# Substitutions in a minibinder against an HxlR-type protein

The target is a bacterial HTH hxlR-type domain-containing protein.

Target sequence: MEQQIFEEKINRFNKEMPDYCPITYSMQIIGSKWKIPILWKLMLEDGQHYNHLKRMVGNITNTMLTKSLRELEDDKLLVRHDDGTVPPSVTYHLTDLGKELVYTMDGLFDWGQKIHKNR

Starting binder sequence: SARFERERPFLRMIARQWRFAAKEGSRDFRDAEIALRLLEPGDEEGVLAHLRRVLPNASSRVRPRIRNMLRILEQ

The two are predicted to dock like this:
Amino acid sequence: MEQQIFEEKINRFNKEMPDYCPITYSMQIIGSKWKIPILWKLMLEDGQHYNHLKRMVGNITNTMLTKSLRELEDDKLLVRHDDGTVPPSVTYHLTDLGKELVYTMDGLFDWGQKIHKNR
Amino acid sequence: SARFERERPFLRMIARQWRFAAKEGSRDFRDAEIALRLLEPGDEEGVLAHLRRVLPNASSRVRPRIRNMLRILEQ
């Protein structure tokens, strides 16, 4: 089978953007529209309930918030805490890994503030 | 303490967001500047005392940030 020629072309293309590139890899995890905004709001106020977080993020649908929260939990960037009450009291909290990620966003904040000022 | 030193960069980031949310010249802004100044040398007790003092009168815009800093420090 001639798969080797195709794979060699893919590998050559990837030399400029290898699978190992930490920036490219990071974007595959956090590159969706809502993940970083959600984590940022939890950095400002940790342990928020779903509806409060929805209001703080703003302009996000229930479908998208629910999806994004599940993905962030699967990424181990936040945890959902259910205190076991009836009715349930569920809050969302940054993990240590989530705090590490948000800390790197401090530079992005400075850049965004600079760009906003220059418009 | 060692835990304070580990958390200090994160606390500084929250305090910068507190300052950003505050109107320049306001009480909230000045209180954020004081917090940042205390965080620079790592004055743990000074930061804690300052946050406790300012929280009751902080505006609703910045209070959640101050409360989160206190939660981190008081664990």

All structures and outcomes here are computed predictions, untested by experiment.

## Along the binder's first helix

The first mutant combines Leu11Val with Arg16Lys and is predicted to stabilize the complex relative to the starting design. Binder position 11 has no lasting contact with the target as either residue. Lys16 keeps the arginine's salt bridges to target Asp106 and Asp110 and also rests against target Phe109. Nearby, binder Phe10 gains contact with target Leu94 and Val102, while binder Gln17 trades its packing against target Trp40, Met43 and Phe109 for a hydrogen bond to Trp40. This mutant cannot divide the credit between its substitutions, and both are carried forward.

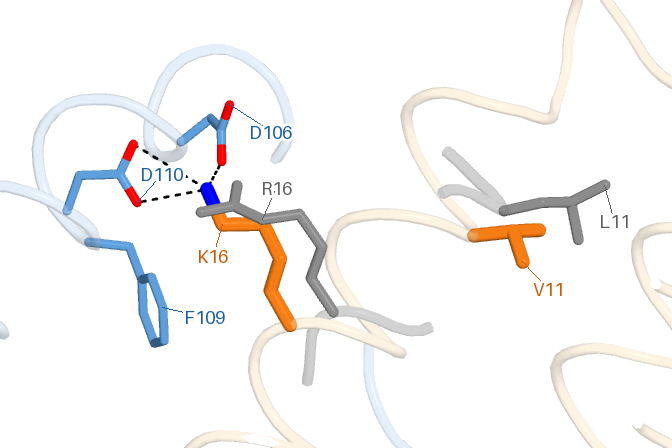
Arg16Lys and Leu11Val, with old side chains in gray, new ones in orange, and target Asp106, Phe109 and Asp110 in blue. Only one of the repeated predictions is pictured each time, with dashes for its possible hydrogen bonds; a bond that most other predictions lack is treated as absent in the text.

Adding Ala21Asp is predicted to stabilize the complex further, and it joins the best design so far. Neither alanine nor aspartate here makes steady contact with the target, and binder Phe10 loses its contact with target Leu94. The contacts do not explain the gain.

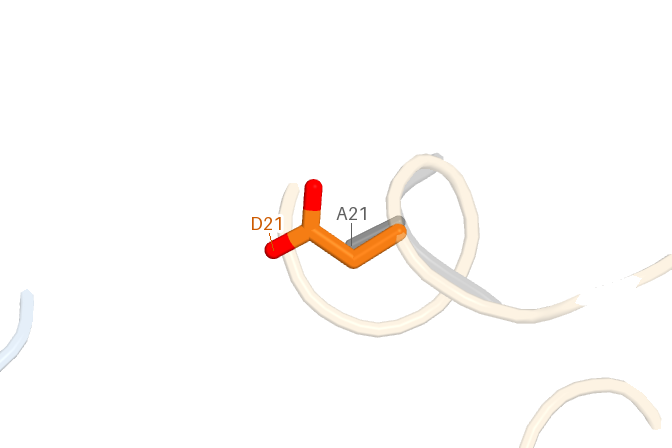
Ala21Asp, with no target residue near enough to be drawn.

Met13Arg is predicted to destabilize the complex severely. The binder's methionine lies among target Trp40, Met43, Val102, Tyr103 and Asp106, a largely nonpolar patch. Arginine forms a salt bridge with Asp106 but gives up Val102 and Tyr103. Binder Arg12 loses its own bridge to Asp106 and binder Lys16 leaves target Phe109, although binder Phe10 regains target Leu94. Putting a charge in these greasy surroundings probably costs more than the new ion pair repays.

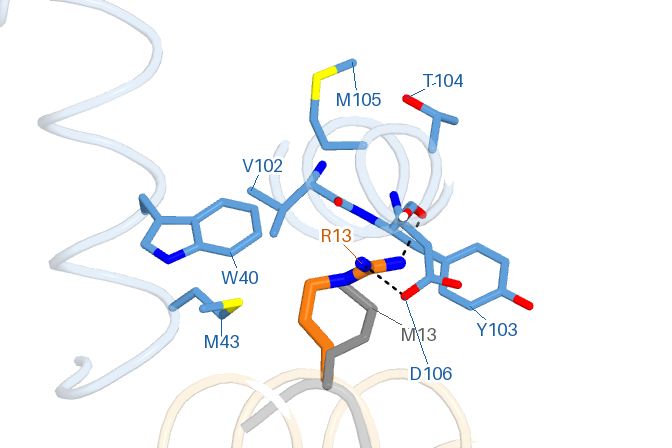
Met13Arg among target Trp40, Met43, Val102, Tyr103 and Asp106.

With Met13Val, the prediction is a less stable complex, so methionine stays. Valine preserves contact with target Trp40, Met43, Tyr103 and Asp106 but not Val102, and binder Lys16 adds packing against Asp106. Nonpolar character alone seems insufficient: a short, branched side chain may fill this site less well than a long, flexible one, and valine is also less suited to a helix.

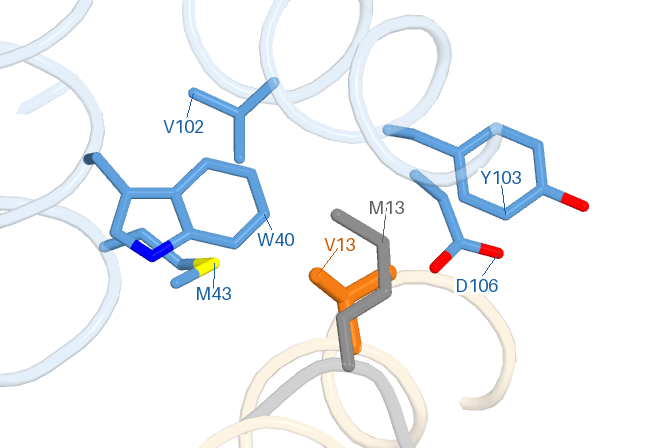
Met13Val with target Trp40, Met43, Val102, Tyr103 and Asp106.

## Around the fourth helix and the target's acidic residues

Arg65Leu and Met69Gln together leave the predicted stability about the same, and the pair is not kept. Leucine lies against target Leu44 as the arginine does, which suggests that this contact needs no positive charge. Binder position 69 has no steady target contact before or after, and binder Asn68 picks up packing against Leu44 without evident benefit.

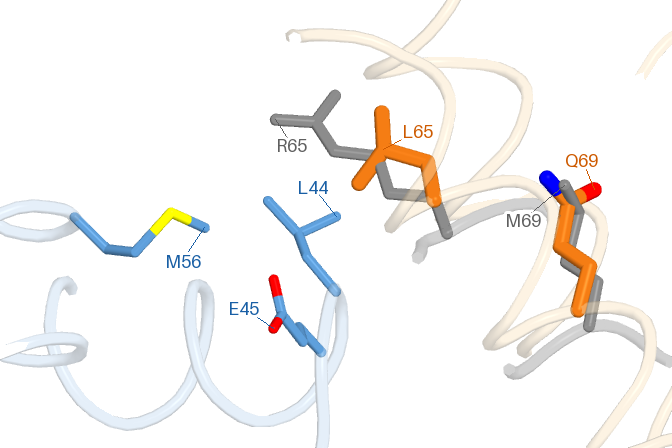
Arg65Leu and Met69Gln with target Leu44, Glu45 and Met56.

The mutant carrying Lys16Arg and Asn68Val is predicted to destabilize the complex greatly. Arginine retains the lysine's contacts with target Asp106, Asp110 and Phe109. The visible change is at binder position 68, where asparagine hydrogen-bonds to the backbone of target Met43 and Leu44. Valine has no polar side-chain group and only grazes the target from Met43 to Asp46. Losing those bonds is a plausible cause, although the valine is not tested alone.

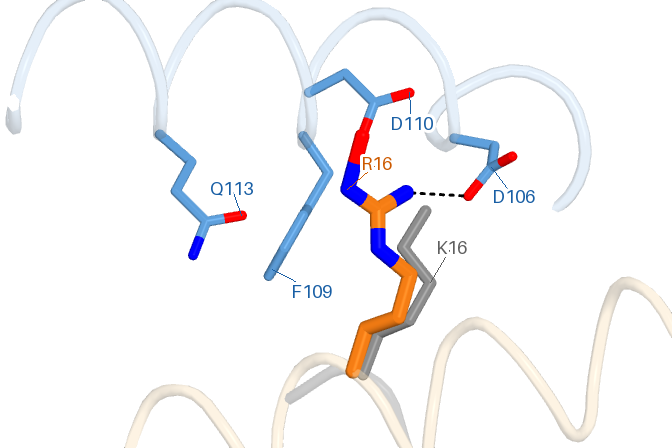
Lys16Arg with target Asp106, Phe109, Asp110 and Gln113.

Arg61Lys makes no appreciable difference to predicted stability, and arginine is retained. This binder loop position has only a glancing contact with target Glu45 as either residue. Exchanging one positive side chain for another so far out presumably changes little.

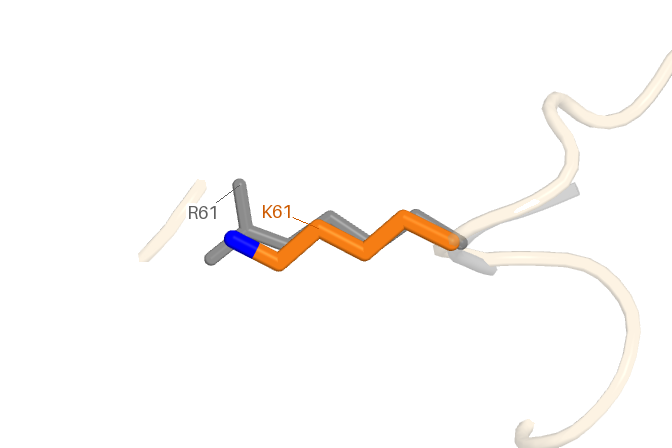
Arg61Lys, with no target residue within drawing range.

## The first helix, from the target's Tyr103 to its Phe109

Phe10Leu paired with Met69Gln is predicted to stabilize the complex, and both enter the best design so far. The binder's phenylalanine contacts target Met43, Lys99 and Tyr103, whereas leucine keeps only Met43. Binder position 69 again has no steady partner on the target. The contacts offer no clear reason for the gain. Met69Gln also appears in the earlier neutral pair, which hints at a role for the leucine without isolating it.

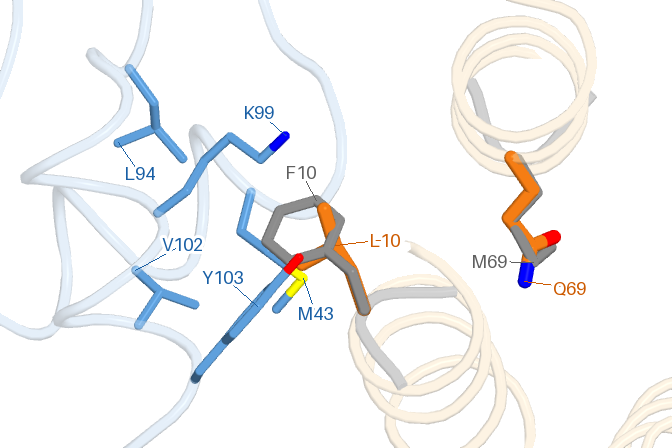
Phe10Leu and Met69Gln with target Met43, Leu94, Lys99, Val102 and Tyr103.

Leu10Phe and Lys16Arg, both returns to starting residues, are predicted to destabilize the complex. The phenylalanine reaches target Lys99 and Tyr103 but lacks the leucine's contact with target Met43. Arginine keeps the salt bridges to target Asp106 and Asp110 and the contact with target Phe109. Either substitution could be responsible, and neither is kept.

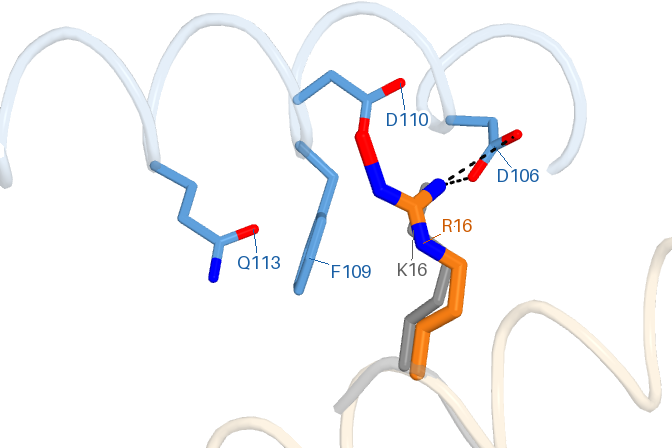
Lys16Arg beside target Asp106, Phe109, Asp110 and Gln113.

For Ile14Met with Gln17Lys, the prediction is a large destabilization. Methionine covers target Met43 and Leu44, as the isoleucine does. Lysine still lies against target Trp40 and Leu44, but the glutamine's hydrogen bond to Trp40 is gone. Binder Arg65 also ends up close to target Lys41, a like charge. The lost bond, a new charge beside nonpolar residues and this repulsion may all contribute, and a cost from the methionine cannot be excluded.

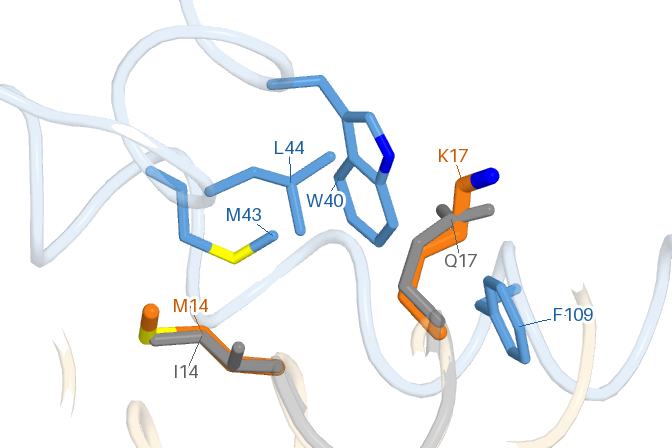
Gln17Lys and Ile14Met with target Trp40, Met43, Leu44 and Phe109.

On its own, Lys16Arg is predicted to destabilize the complex. Arginine maintains the contacts with target Asp106, Asp110 and Phe109 and even adds a hydrogen bond to the backbone of Asp106, but binder Met13 loses contact with that aspartate. The bulkier guanidinium group may fit less comfortably here. This mutant isolates a preference for lysine, so arginine could explain some or all of the loss seen when it accompanies Leu10Phe.

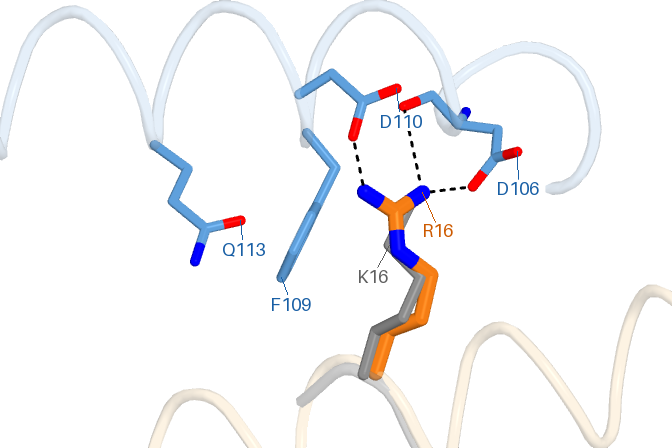
Lys16Arg and the neighboring target residues Asp106, Phe109, Asp110 and Gln113.

Glu7Met is predicted to make the complex less stable. Binder Glu7 forms a salt bridge with target Lys99 in the starting design, but has no steady target contact in the best design so far. Methionine merely brushes target Tyr103. The contacts leave the loss unexplained, though an exposed nonpolar side chain may be a poor exchange for a well-solvated glutamate.

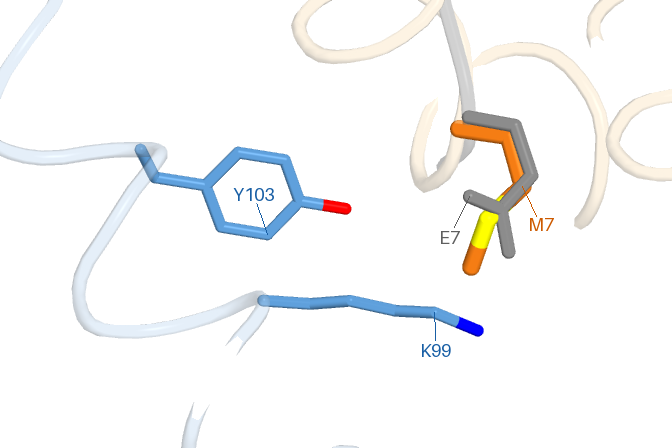
Glu7Met near target Lys99 and Tyr103.

Combining Leu10Phe with Lys16Glu is predicted to destabilize the complex sharply. Phenylalanine again exchanges target Met43 for target Lys99 and Tyr103. Glutamate loses the salt bridges to target Asp106 and Asp110, which probably repel it, and hardly reaches target Phe109, now contacted by binder Gln17. The changes extend to the fourth helix: binder Asn68 loses its hydrogen bonds to the backbone of target Met43 and Leu44, and binder Arg71 loses its salt bridge to target Asp46. Since Leu10Phe does less harm when paired with arginine, the charge reversal is the likely reason for the larger loss.

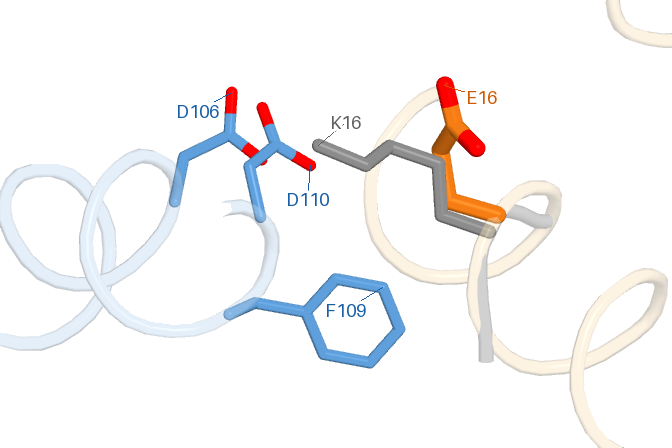
Lys16Glu with target Asp106, Phe109 and Asp110.

## Across both contacting helices

A mutant with Lys16Arg and Arg65Ile is predicted to destabilize the complex. Binder Arg16 holds the usual contacts with target Asp106, Asp110 and Phe109. At binder position 65, arginine lies along target Leu44 and Glu45, while the shorter isoleucine only skims Leu44. Because Lys16Arg is unfavorable alone, the isoleucine cannot be assigned a cost of its own.

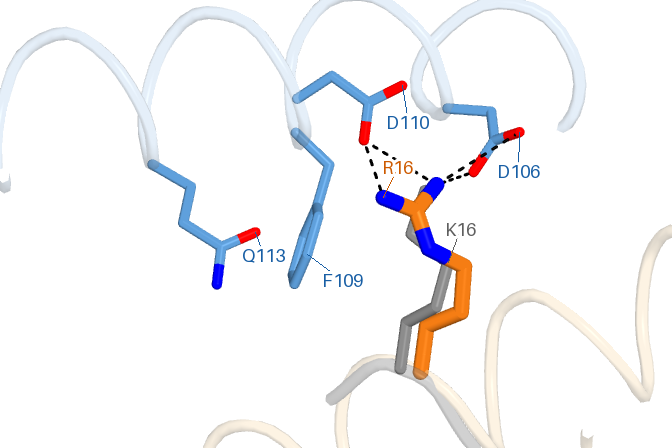
Lys16Arg shown with target Asp106, Phe109, Asp110 and Gln113.

With Glu7Tyr and Leu10Trp, predicted stability is essentially unchanged, and the best design so far stands. Tyrosine makes a marginal contact with target Tyr103, where glutamate has no steady one. Tryptophan keeps the leucine's contact with target Met43 and spreads over target Leu94, Lys99, Val102 and Tyr103. There is evidently room for a large ring, so leucine's earlier showing is unlikely to be a simple matter of small size. The wider contact brings no net gain, although the two substitutions might offset each other.

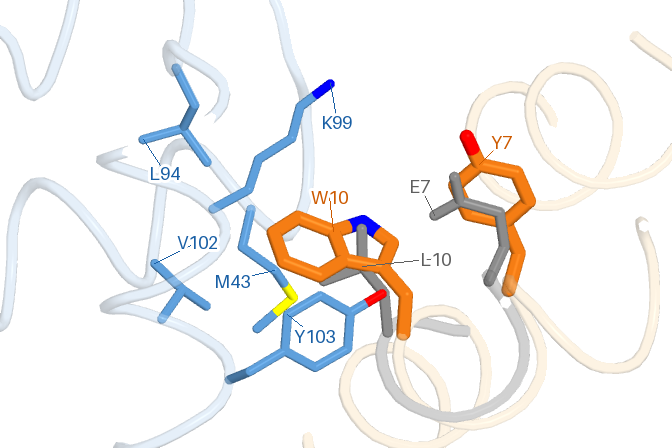
Leu10Trp and Glu7Tyr with target Met43, Leu94, Lys99, Val102 and Tyr103.

Met13Phe together with Gln17Leu is predicted to destabilize the complex severely. Neither new side chain can be placed reliably, so their contacts are unknown. The mutant removes both the methionine nestled among target Trp40, Met43, Val102, Tyr103 and Asp106 and the glutamine that bonds to Trp40 and touches target Leu44. A rigid ring may not fit where methionine bends, and leucine cannot supply the hydrogen bond, but these effects cannot be separated.

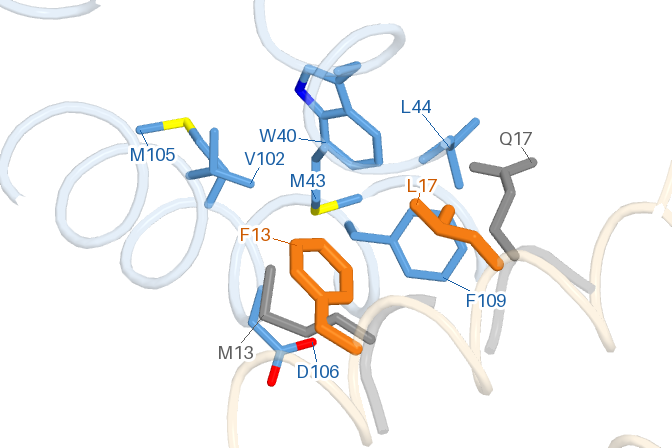
Met13Phe and Gln17Leu with target Trp40, Met43, Leu44, Val102, Met105, Asp106 and Phe109.

Phe20Tyr is predicted neither to stabilize nor to destabilize the complex noticeably, so phenylalanine remains. Both rings sit against target Phe109 and Gln113, and the tyrosine adds a hydrogen bond to target His116. That bond may do little more than replace those the same groups would make with water.

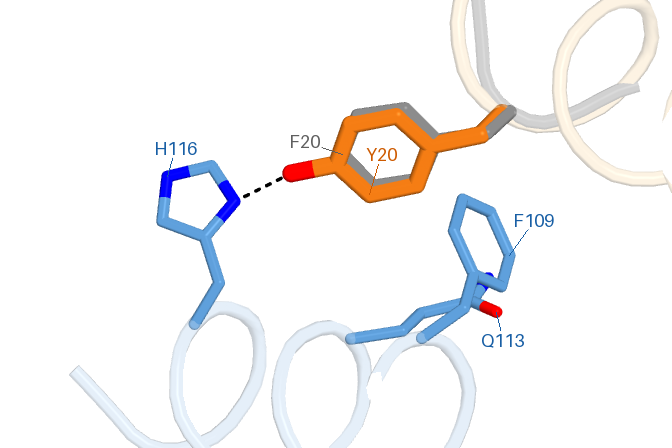
Phe20Tyr with target Phe109, Gln113 and His116.

## The whole interface

The best design overall carries Phe10Leu, Leu11Val, Arg16Lys, Ala21Asp and Met69Gln. Together they are predicted to stabilize the complex greatly relative to the start, and the interface is modelled with confidence.

Final binder sequence: SARFERERPLVRMIAKQWRFDAKEGSRDFRDAEIALRLLEPGDEEGVLAHLRRVLPNASSRVRPRIRNQLRILEQ

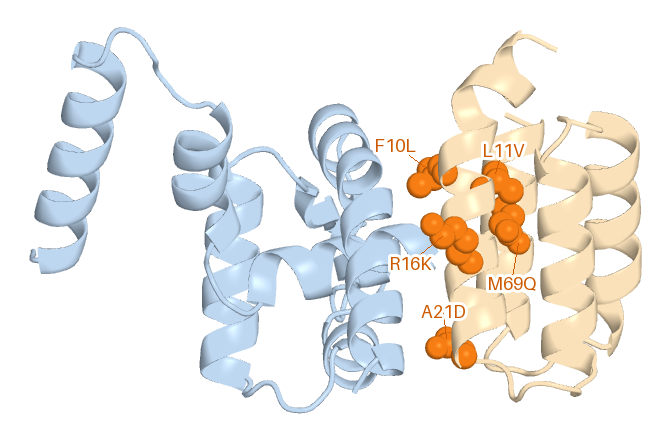
The final complex, with the target in pale blue, the binder in pale orange and side chains that differ from the start as orange spheres.

The predictions favor a first helix that covers the target's nonpolar surface around Trp40, Met43 and Leu44. Binder position 13 does best with a long, flexible, uncharged methionine, flanked by Leu10 and Ile14. Binder Gln17 supplies a neutral amide that bonds to target Trp40, and both double mutants that replace it fare much worse. Facing target Asp106 and Asp110, the predictions favor positive charge, with lysine ahead of arginine at binder position 16 and binder Arg12 also pairing with Asp106. Either phenylalanine or tyrosine at binder position 20 covers target Phe109.

On the fourth helix, the favored design keeps Asn68 bonded to the backbone of target Met43 and Leu44, Arg71 paired with target Asp46, and Pro64 against target Glu45. Binder positions 61 and 65 tolerate some variation, as does position 10 on the first helix.

The predictions argue against a charged or short, branched residue at binder position 13, an acid at 16 and methionine at 7. Less directly, they argue against removing the amides at 17 and 68. Added contacts alone are no assurance of a more stable predicted complex.